Reshaping a minibinder for a receiver domain

A phenylalanine sits on a helical face of the target, with glutamates, an asparagine, an arginine and a tryptophan for company. The target is a cyclic-phosphate processing receiver domain-containing protein from Actinomycetes, and the binder is a 64-residue miniprotein. Every structure here is predicted, and every verdict on binding is computed from those structures rather than measured.

Target sequence: MKEDPAAPTPVILGIDDLRPLPRATRIARTSGEGIQLLQEHRDSFIDELWLDHDLGGDDSIMPVVTLMEEAAFNGRPFQIGTIFVHSANPIGAETVVRSLTRWNYQVRRAIA

Starting binder: MSPEEREKYSRQIREIAEQLRREYGRNLSLEDFMALAAERFPEVMRNPEFRGFAAFLYERFFLQ

Folding the sequences together gives this model.
């Protein structure tokens, strides 16, 4: 028996310095903002998380990735349905995918 | 160890890693980093899981 969807609005978060991400509920534009954004959702479910590796200047997603890895080490990973990594930097994107997959997050490379 | 204690100790190790990164830049060896962490948190750093976590943070903060 299939449930009739009176489904809640999905929580779709982005951490990307430039992309508009029109389906996103919230977008952080820096790694620092991204950390705060994830912490605000520490105890709630995130349906989709969209990550870009390069966040402008010398900033990158890697501090956010480190936060997520620390949470998993502690036995309480962030509760995320699917993580999408979209980046013009293919090496950076692969680094993020490898790192988060190692900690059992559901991660996919997005074509963007 | 309780989940609360685990989170407390991992946070303390991250904070020392951040402090040492600000203080030394990238000019700190893994050996010296681990010794400084063990000096601050000797009981925690005898636990191999937390030593592994500290080494992971060193990789992210000093080698990245």
């Amino acid at each position: 028996m299939k449930e009739d969807p009176a489904a809640p609005t999905p929580v779709i978060l982005g951490i990307d310095d430039l992309r508009p991400l029109p389906r996103a509920t919230r977008i952080a534009r820096t790694s620092g903002e991204g950390i705060q954004l994830l912490q605000e959702h520490r105890d709630s479910f995130i349906d989709e998380l969209w990550l870009d590796h390069d966040l402008g200047g010398d900033d990158s997603i890697m501090p956010v990735v480190t936060l997520m890895e620390e949470a998993a080490f502690n036995g309480r990973p962030f509760q995320i349905g699917t993580i999408f990594v979209h980046s013009a930097n293919p090496i950076g994107a692969e680094t993020v995918v490898r790192s988060l997959t190692r900690w059992n997050y559901q991660v996919r490379r997005a074509i963007a | 160890m309780s989940p609360e204690e685990r989170e407390k100790y991992s946070r303390q190790i991250r904070e020392i890693a951040e402090q040492l990164r600000r203080e030394y830049g990238r000019n700190l060896s893994l050996e010296d980093f681990m010794a400084l962490a063990a000096e601050r948190f000797p009981e925690v750093m005898r636990n191999p899981e937390f030593r592994g976590f500290a080494a992971f943070l060193y990789e992210r903060f000093f080698l990245q």

Each step makes substitutions in the template, the best design so far. The first template is the starting binder, which the model cannot place reliably on the target.

Problem: Is the binder's Ile16 to Phe variant likely to gain or lose affinity?

Solution: It is predicted to gain a great deal, and becomes the template. The binder now docks convincingly, yet Phe16, in helix 1, makes no lasting contact with the target. Contacts do not explain the gain; the larger ring may help the binder's own helices pack.

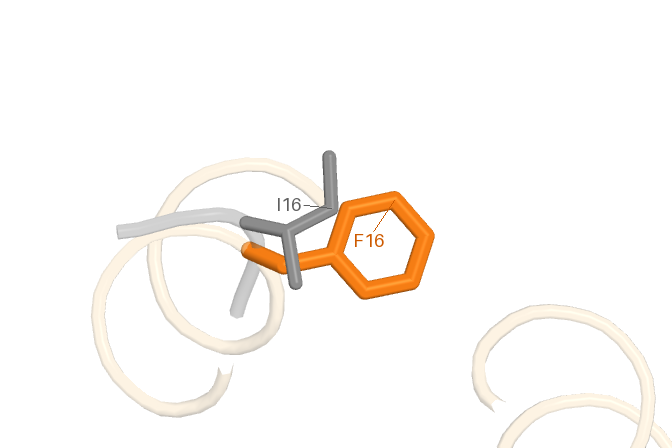
Ile16 to Phe, with the old side chain gray and the new one orange; target residues, blue in close-ups, are too distant to appear here. The close-ups each come from a single predicted structure, whose polar contacts are dashed; some don't hold up in repeat predictions, and the text doesn't count them.

Problem: True or false: Ser10 to Ala, Arg14 to Gln, Phe56 to Leu and Arg60 to Asp would cost the binder some binding.

Solution: True; the predicted loss is large, and no reliable pose remains. In the template, helix 1 offers Ser10 to hydrogen-bond with the target's Asn74 and Arg14 to form a salt bridge with its Glu70. From helix 4, Phe56 rests on the target's Glu69 while Arg60 pairs with that charge. Removing both arginines probably suits this acidic patch badly, though no single substitution can be blamed.

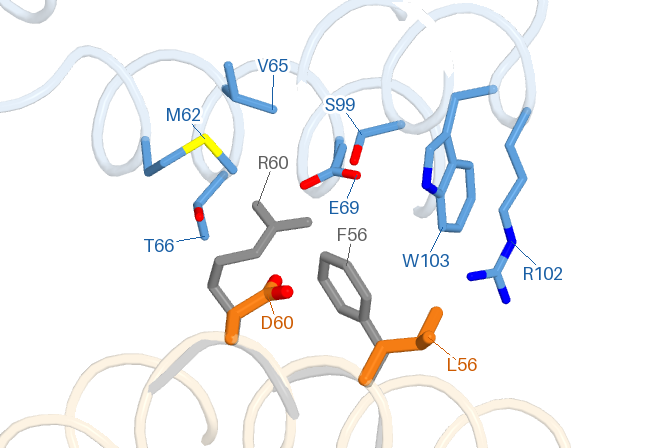
Arg60 to Asp and Phe56 to Leu, laid onto the template's pose near the target's Thr66, Glu69 and Trp103.

Problem: Would Arg6 to Gln, Arg14 to Tyr and Phe53 to Val compromise the binder's hold?

Solution: Yes, severely in the prediction, which no longer settles on a pose. The template's Arg6, in helix 1, hydrogen-bonds to the backbone of the target's Phe73, and Phe53, in helix 4, lies against the target's Glu70 and Phe73. Glutamine and valine have less reach, and tyrosine cannot replace the Arg14 salt bridge.

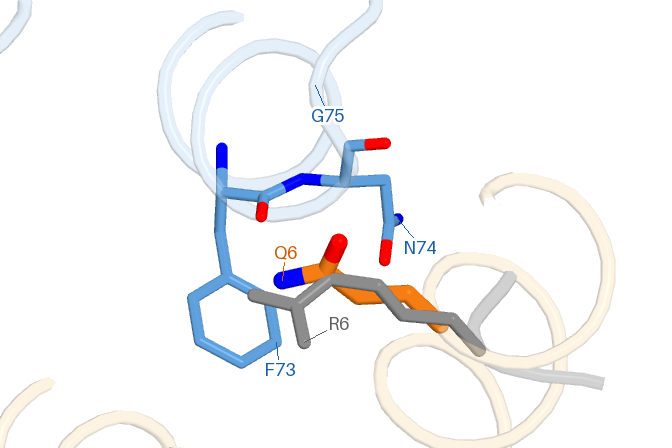
Arg6 to Gln, laid onto the template's pose beside the target's Phe73 and Asn74.

Problem: Do Arg6 to Ile, Phe53 to Ile and Arg60 to Asp improve binding, or are they a liability?

Solution: They are a major predicted liability, leaving the docking uncertain. Isoleucine offers neither the side-chain hydrogen bond of Arg6 nor the ring of Phe53. Arg60 normally touches the target's Met62, hydrogen-bonds to its Thr66 and pairs with its Glu69, which an aspartate would probably repel.

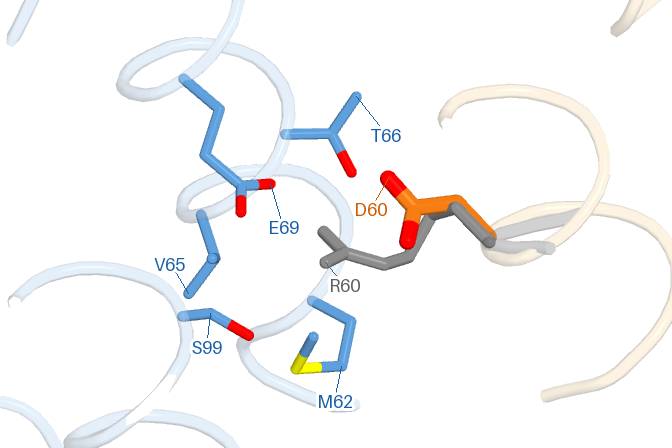
Arg60 to Asp, laid onto the template's pose near the target's Met62, Thr66 and Glu69.

Problem: What would you expect Arg14 to Glu, Phe50 to Ile and Phe56 to Leu to do to binding strength?

Solution: They probably weaken it greatly, and the model finds no dependable placement. Glu14 would face the target's Glu70 with a like charge. Helix 4 also gives up two rings, Phe50 against the target's Phe73 and Phe56 against its Glu69. The charge reversal is a plausible cause, but is not isolated.

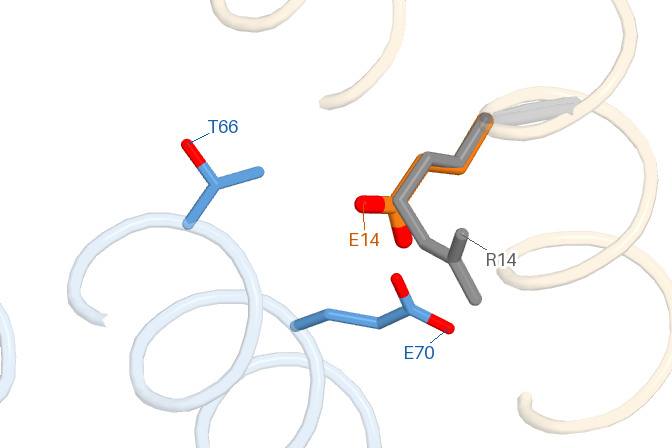
Arg14 to Glu, laid onto the template's pose near the target's Thr66 and Glu70.

Problem: In which direction do Glu49 to Asp, Phe50 to His and Phe53 to Trp push binding?

Solution: Sharply upward in the prediction, making this the new template. Asp49 settles against the target's Phe73, which Glu49 only grazed, and His50 keeps a ring there. Trp53 retains the target's Glu70 and Phe73 while extending to its Glu69 and Trp103. Elsewhere, Ser10 gains a hydrogen bond to the target's Glu70, Arg14 stops packing against that glutamate, and Phe56 reaches the target's Arg102. Broader coverage may explain the gain, but the three substitutions share the credit.

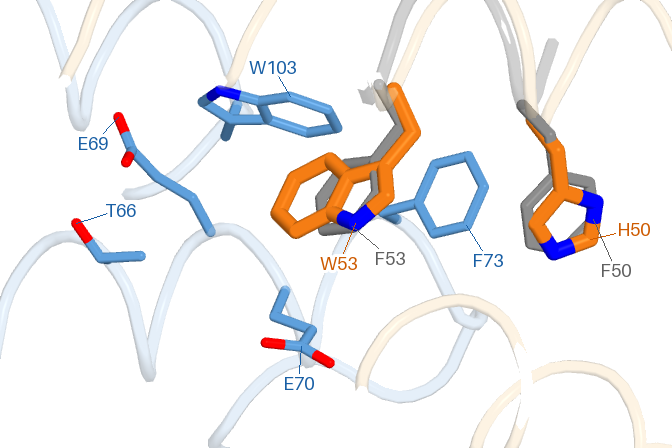
Phe53 to Trp and Phe50 to His, with the target's Glu69, Glu70, Phe73 and Trp103.

Problem: Is a variant with Glu7 to Gln, Ser10 to Gly, Arg11 to Glu and Arg60 to Met likely to gain or lose affinity?

Solution: It is likely to lose heavily, and has no trustworthy pose. In the template, Glu7 leans on the target's Asn74 and Arg11 has a backbone hydrogen bond with its Glu70. Glycine removes the Ser10 hydroxyl that serves both those target residues. Methionine preserves much of Arg60's length but cannot form its salt bridge.

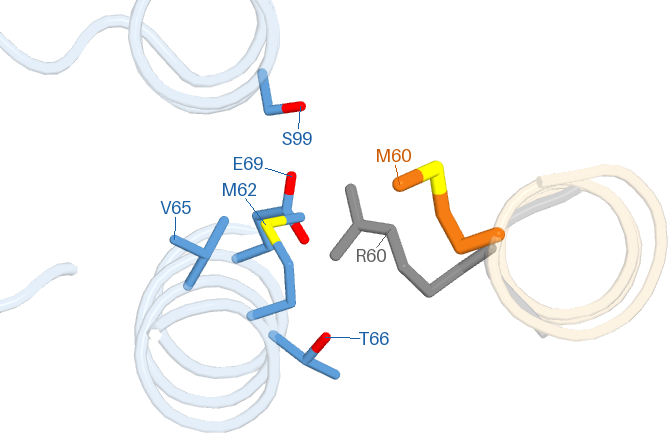
Arg60 to Met, laid onto the template's pose near the target's Thr66, Glu69 and Ser99.

Problem: True or false: Asn47 to Asp, Asp49 to Glu, Trp53 to Tyr and Ala55 to Glu would cost some binding.

Solution: False; predicted binding stays about level, and the template is unchanged. Loop position 47 and helix 4 position 55 stay clear of the target. Glu49 still meets the target's Phe73, and Tyr53 keeps its Phe73 and Trp103 while releasing both glutamates. Ser10 and Arg11 lose their hydrogen bonds to the target's Glu70, though Arg14 packs there again. Another large aromatic seems adequate at 53.

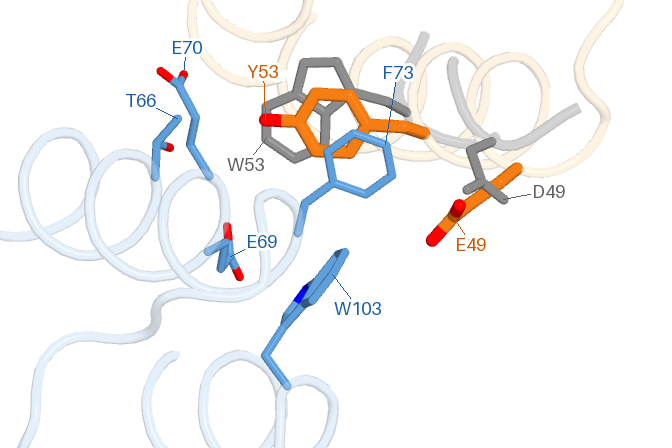
Trp53 to Tyr and Asp49 to Glu, with the target's Glu70, Phe73 and Trp103.

Problem: Would Asp49 to Glu, Trp53 to Phe and Phe56 to Trp compromise the hold?

Solution: Yes; the modelled hold is far weaker and the pose unreliable. Glu49 and Phe53 have both appeared in docked designs, so suspicion falls on Trp56. It may be too bulky where Phe56 fits against the target's Glu69, Arg102 and Trp103, although the combination could be responsible.

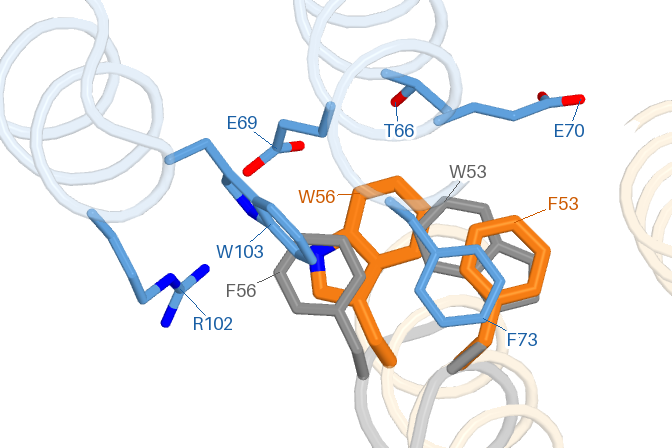
Trp53 to Phe and Phe56 to Trp, with the target's Glu69, Phe73, Arg102 and Trp103.

Problem: Do Arg6 to Asn, Ser10 to Gly, Phe56 to His and Glu59 to Met improve binding, or are they a liability?

Solution: They are a large predicted liability, although the binder still docks. Asn6 loses touch with the target, and Gly10 manages only a backbone hydrogen bond to its Asn74. His56 trades its packing for a hydrogen bond to the target's Glu69. Met59, in helix 4, forfeits a salt bridge with the target's Arg102. Both helices lose contacts, so the damage is probably shared.

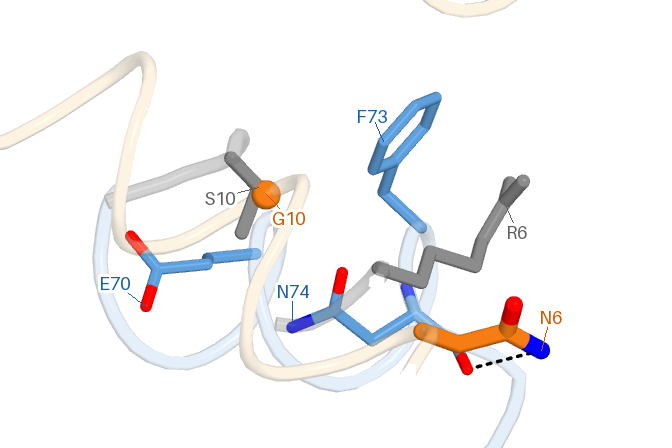
Ser10 to Gly and Arg6 to Asn, with the target's Glu70, Phe73 and Asn74.

Problem: What would you expect from Glu7 to Arg, Ser10 to Gly, Asp49 to Glu and Glu59 to Asp?

Solution: Probably much weaker binding, with no settled pose. Gly10 again removes hydrogen bonds and may loosen helix 1. Arg7 reverses a charge beside the target's Asn74 and Arg76, while the shorter Asp59 may fall short of its Arg102.

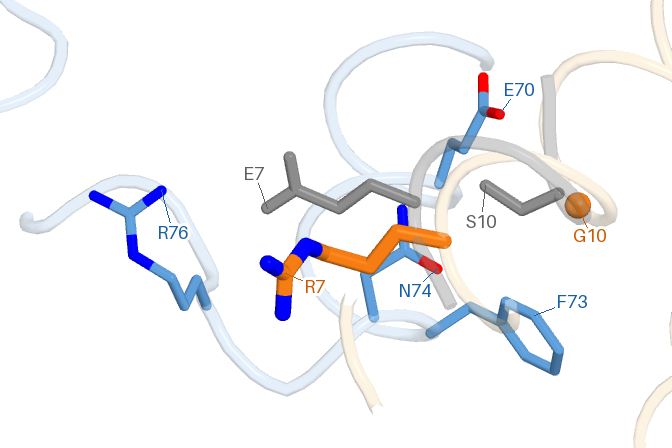
Ser10 to Gly and Glu7 to Arg, with the target's Glu70, Asn74 and Arg76.

Problem: In which direction do Arg11 to Glu, His50 to Tyr and Glu59 to Phe push binding?

Solution: Downward, in the prediction. Glu11 keeps the backbone hydrogen bond with the target's Glu70, and Tyr50 still rests on its Phe73. However, Phe59 cannot pair with the target's Arg102, and Phe56 loses that residue too. This, or the added negative charge at 11, may account for the decline.

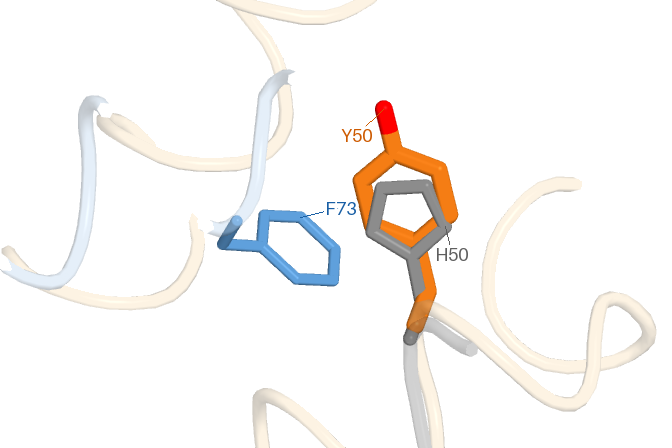
His50 to Tyr, beside the target's Phe73.

Problem: Is a variant with Arg6 to Tyr, Asp49 to Tyr and Phe56 to Arg likely to gain or lose affinity?

Solution: It is likely to lose a great deal, and cannot be placed with confidence. Two bulky rings replace side chains that already touch the target's Phe73 and may crowd it. Arg56 could pair with the target's Glu69, but would also bring positive charge toward its Arg102.

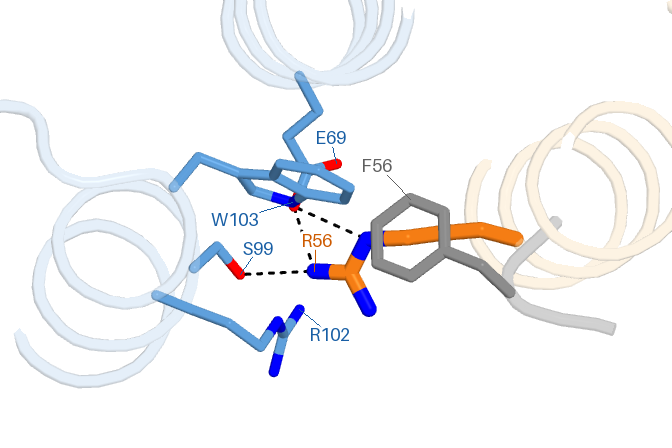
Phe56 to Arg, with the target's Glu69, Arg102 and Trp103.

Problem: True or false: Arg6 to Met, Glu7 to Asn, Arg11 to Ile and His50 to Leu would cost some binding.

Solution: True, predicted binding falls. Met6 and Leu50 both lie against the target's Phe73, and Asn7 adds hydrogen bonds to its Asn74. But position 6 loses its bond to the target's backbone, Ile11 only brushes the target's Glu70, and Ser10 releases that glutamate. The new bonds apparently do not make up the difference.

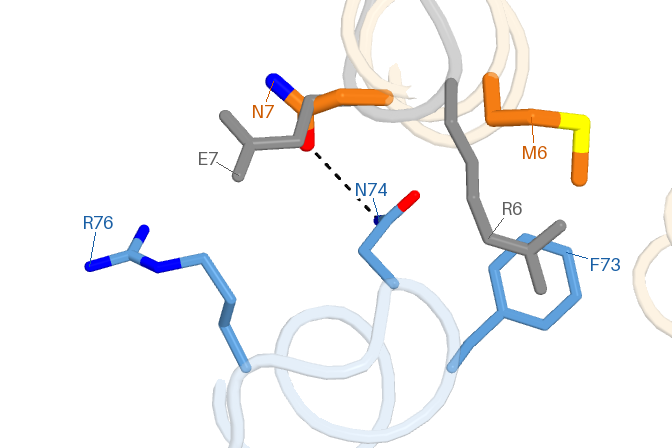
Glu7 to Asn and Arg6 to Met, with the target's Phe73 and Asn74.

Problem: Would Phe56 to Glu compromise the hold?

Solution: Yes, drastically in the model, which loses the pose. Here one substitution bears the whole result. Glutamate removes the nonpolar surface against the target's Trp103 and probably repels its Glu69, whatever attraction its Arg102 might offer.

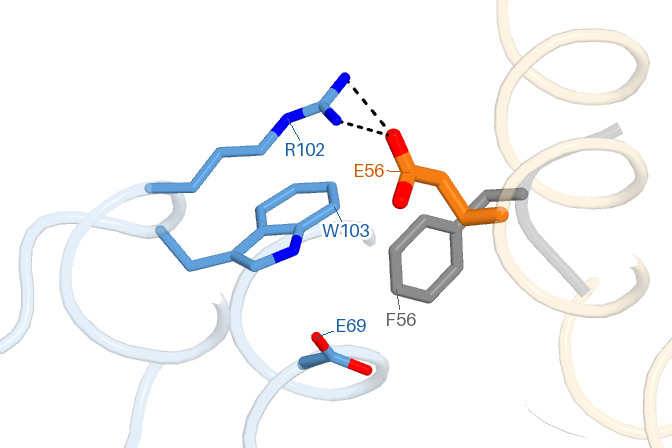
Phe56 to Glu, with the target's Glu69, Arg102 and Trp103.

Problem: Do Lys8 to Arg, Phe41 to Tyr, Phe56 to Leu and Gln64 to Glu improve binding, or are they a liability?

Solution: They improve predicted binding, and this becomes the template. Arg8, in helix 1, and Tyr41, in a loop, stay off the target, while the terminal Glu64 skims its Met62 and Thr95. Leu56 keeps the target's Glu69 and Trp103 but releases its Arg102. Trp53 also leaves the target's Trp103, and Arg60 approaches the like charge of its Arg102, so contacts do not readily explain the gain. Leucine is evidently acceptable here, suggesting that its earlier failures arose from the accompanying substitutions or the older template.

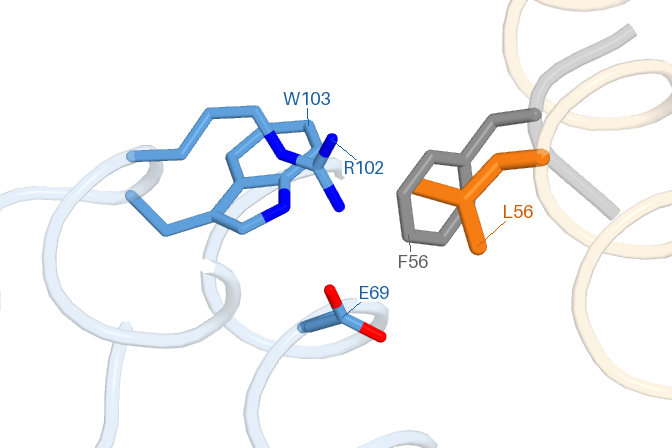
Phe56 to Leu, with the target's Glu69, Arg102 and Trp103.

That design is the best overall, with a confidently modelled interface and far better predicted binding than the start. It carries Arg8, Phe16, Tyr41, Asp49, His50, Trp53, Leu56 and Glu64.

Final binder: MSPEERERYSRQIREFAEQLRREYGRNLSLEDFMALAAERYPEVMRNPDHRGWAALLYERFFLE

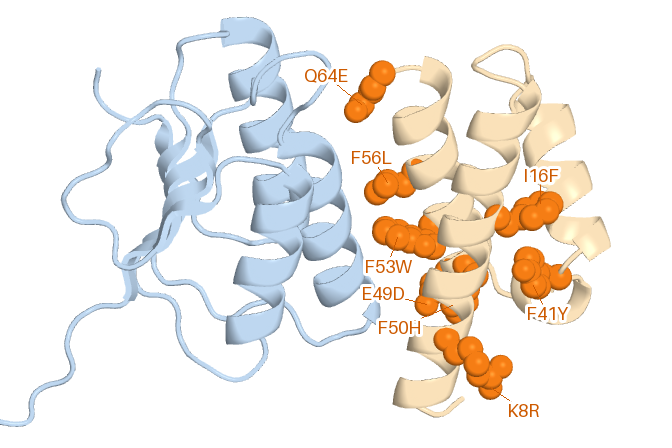
The final complex, with the target pale blue, the binder pale orange and side chains that differ from the start as orange spheres.

The predictions favor a binder that surrounds the target's Phe73 and answers its glutamates. On helix 1, that means Arg6 bonding to the target's backbone, Ser10 bonding to its Glu70 and Asn74, and Arg14 pairing with its Glu70, supported by Glu7, Arg11 and the non-contacting Phe16. On helix 4, it means Asp49 and His50 against the target's Phe73, tryptophan or tyrosine at 53, leucine or phenylalanine at 56, and Arg60 for the target's Thr66 and Glu69. Glu59 seems worth keeping, although its salt bridge is absent from the final model.

The clearest thing to avoid is glutamate at 56. With less certainty, because these substitutions come in groups, the predictions also disfavor histidine, arginine or tryptophan there, glycine at 10, small side chains at 53, and giving up the arginines at 6, 14 and 60.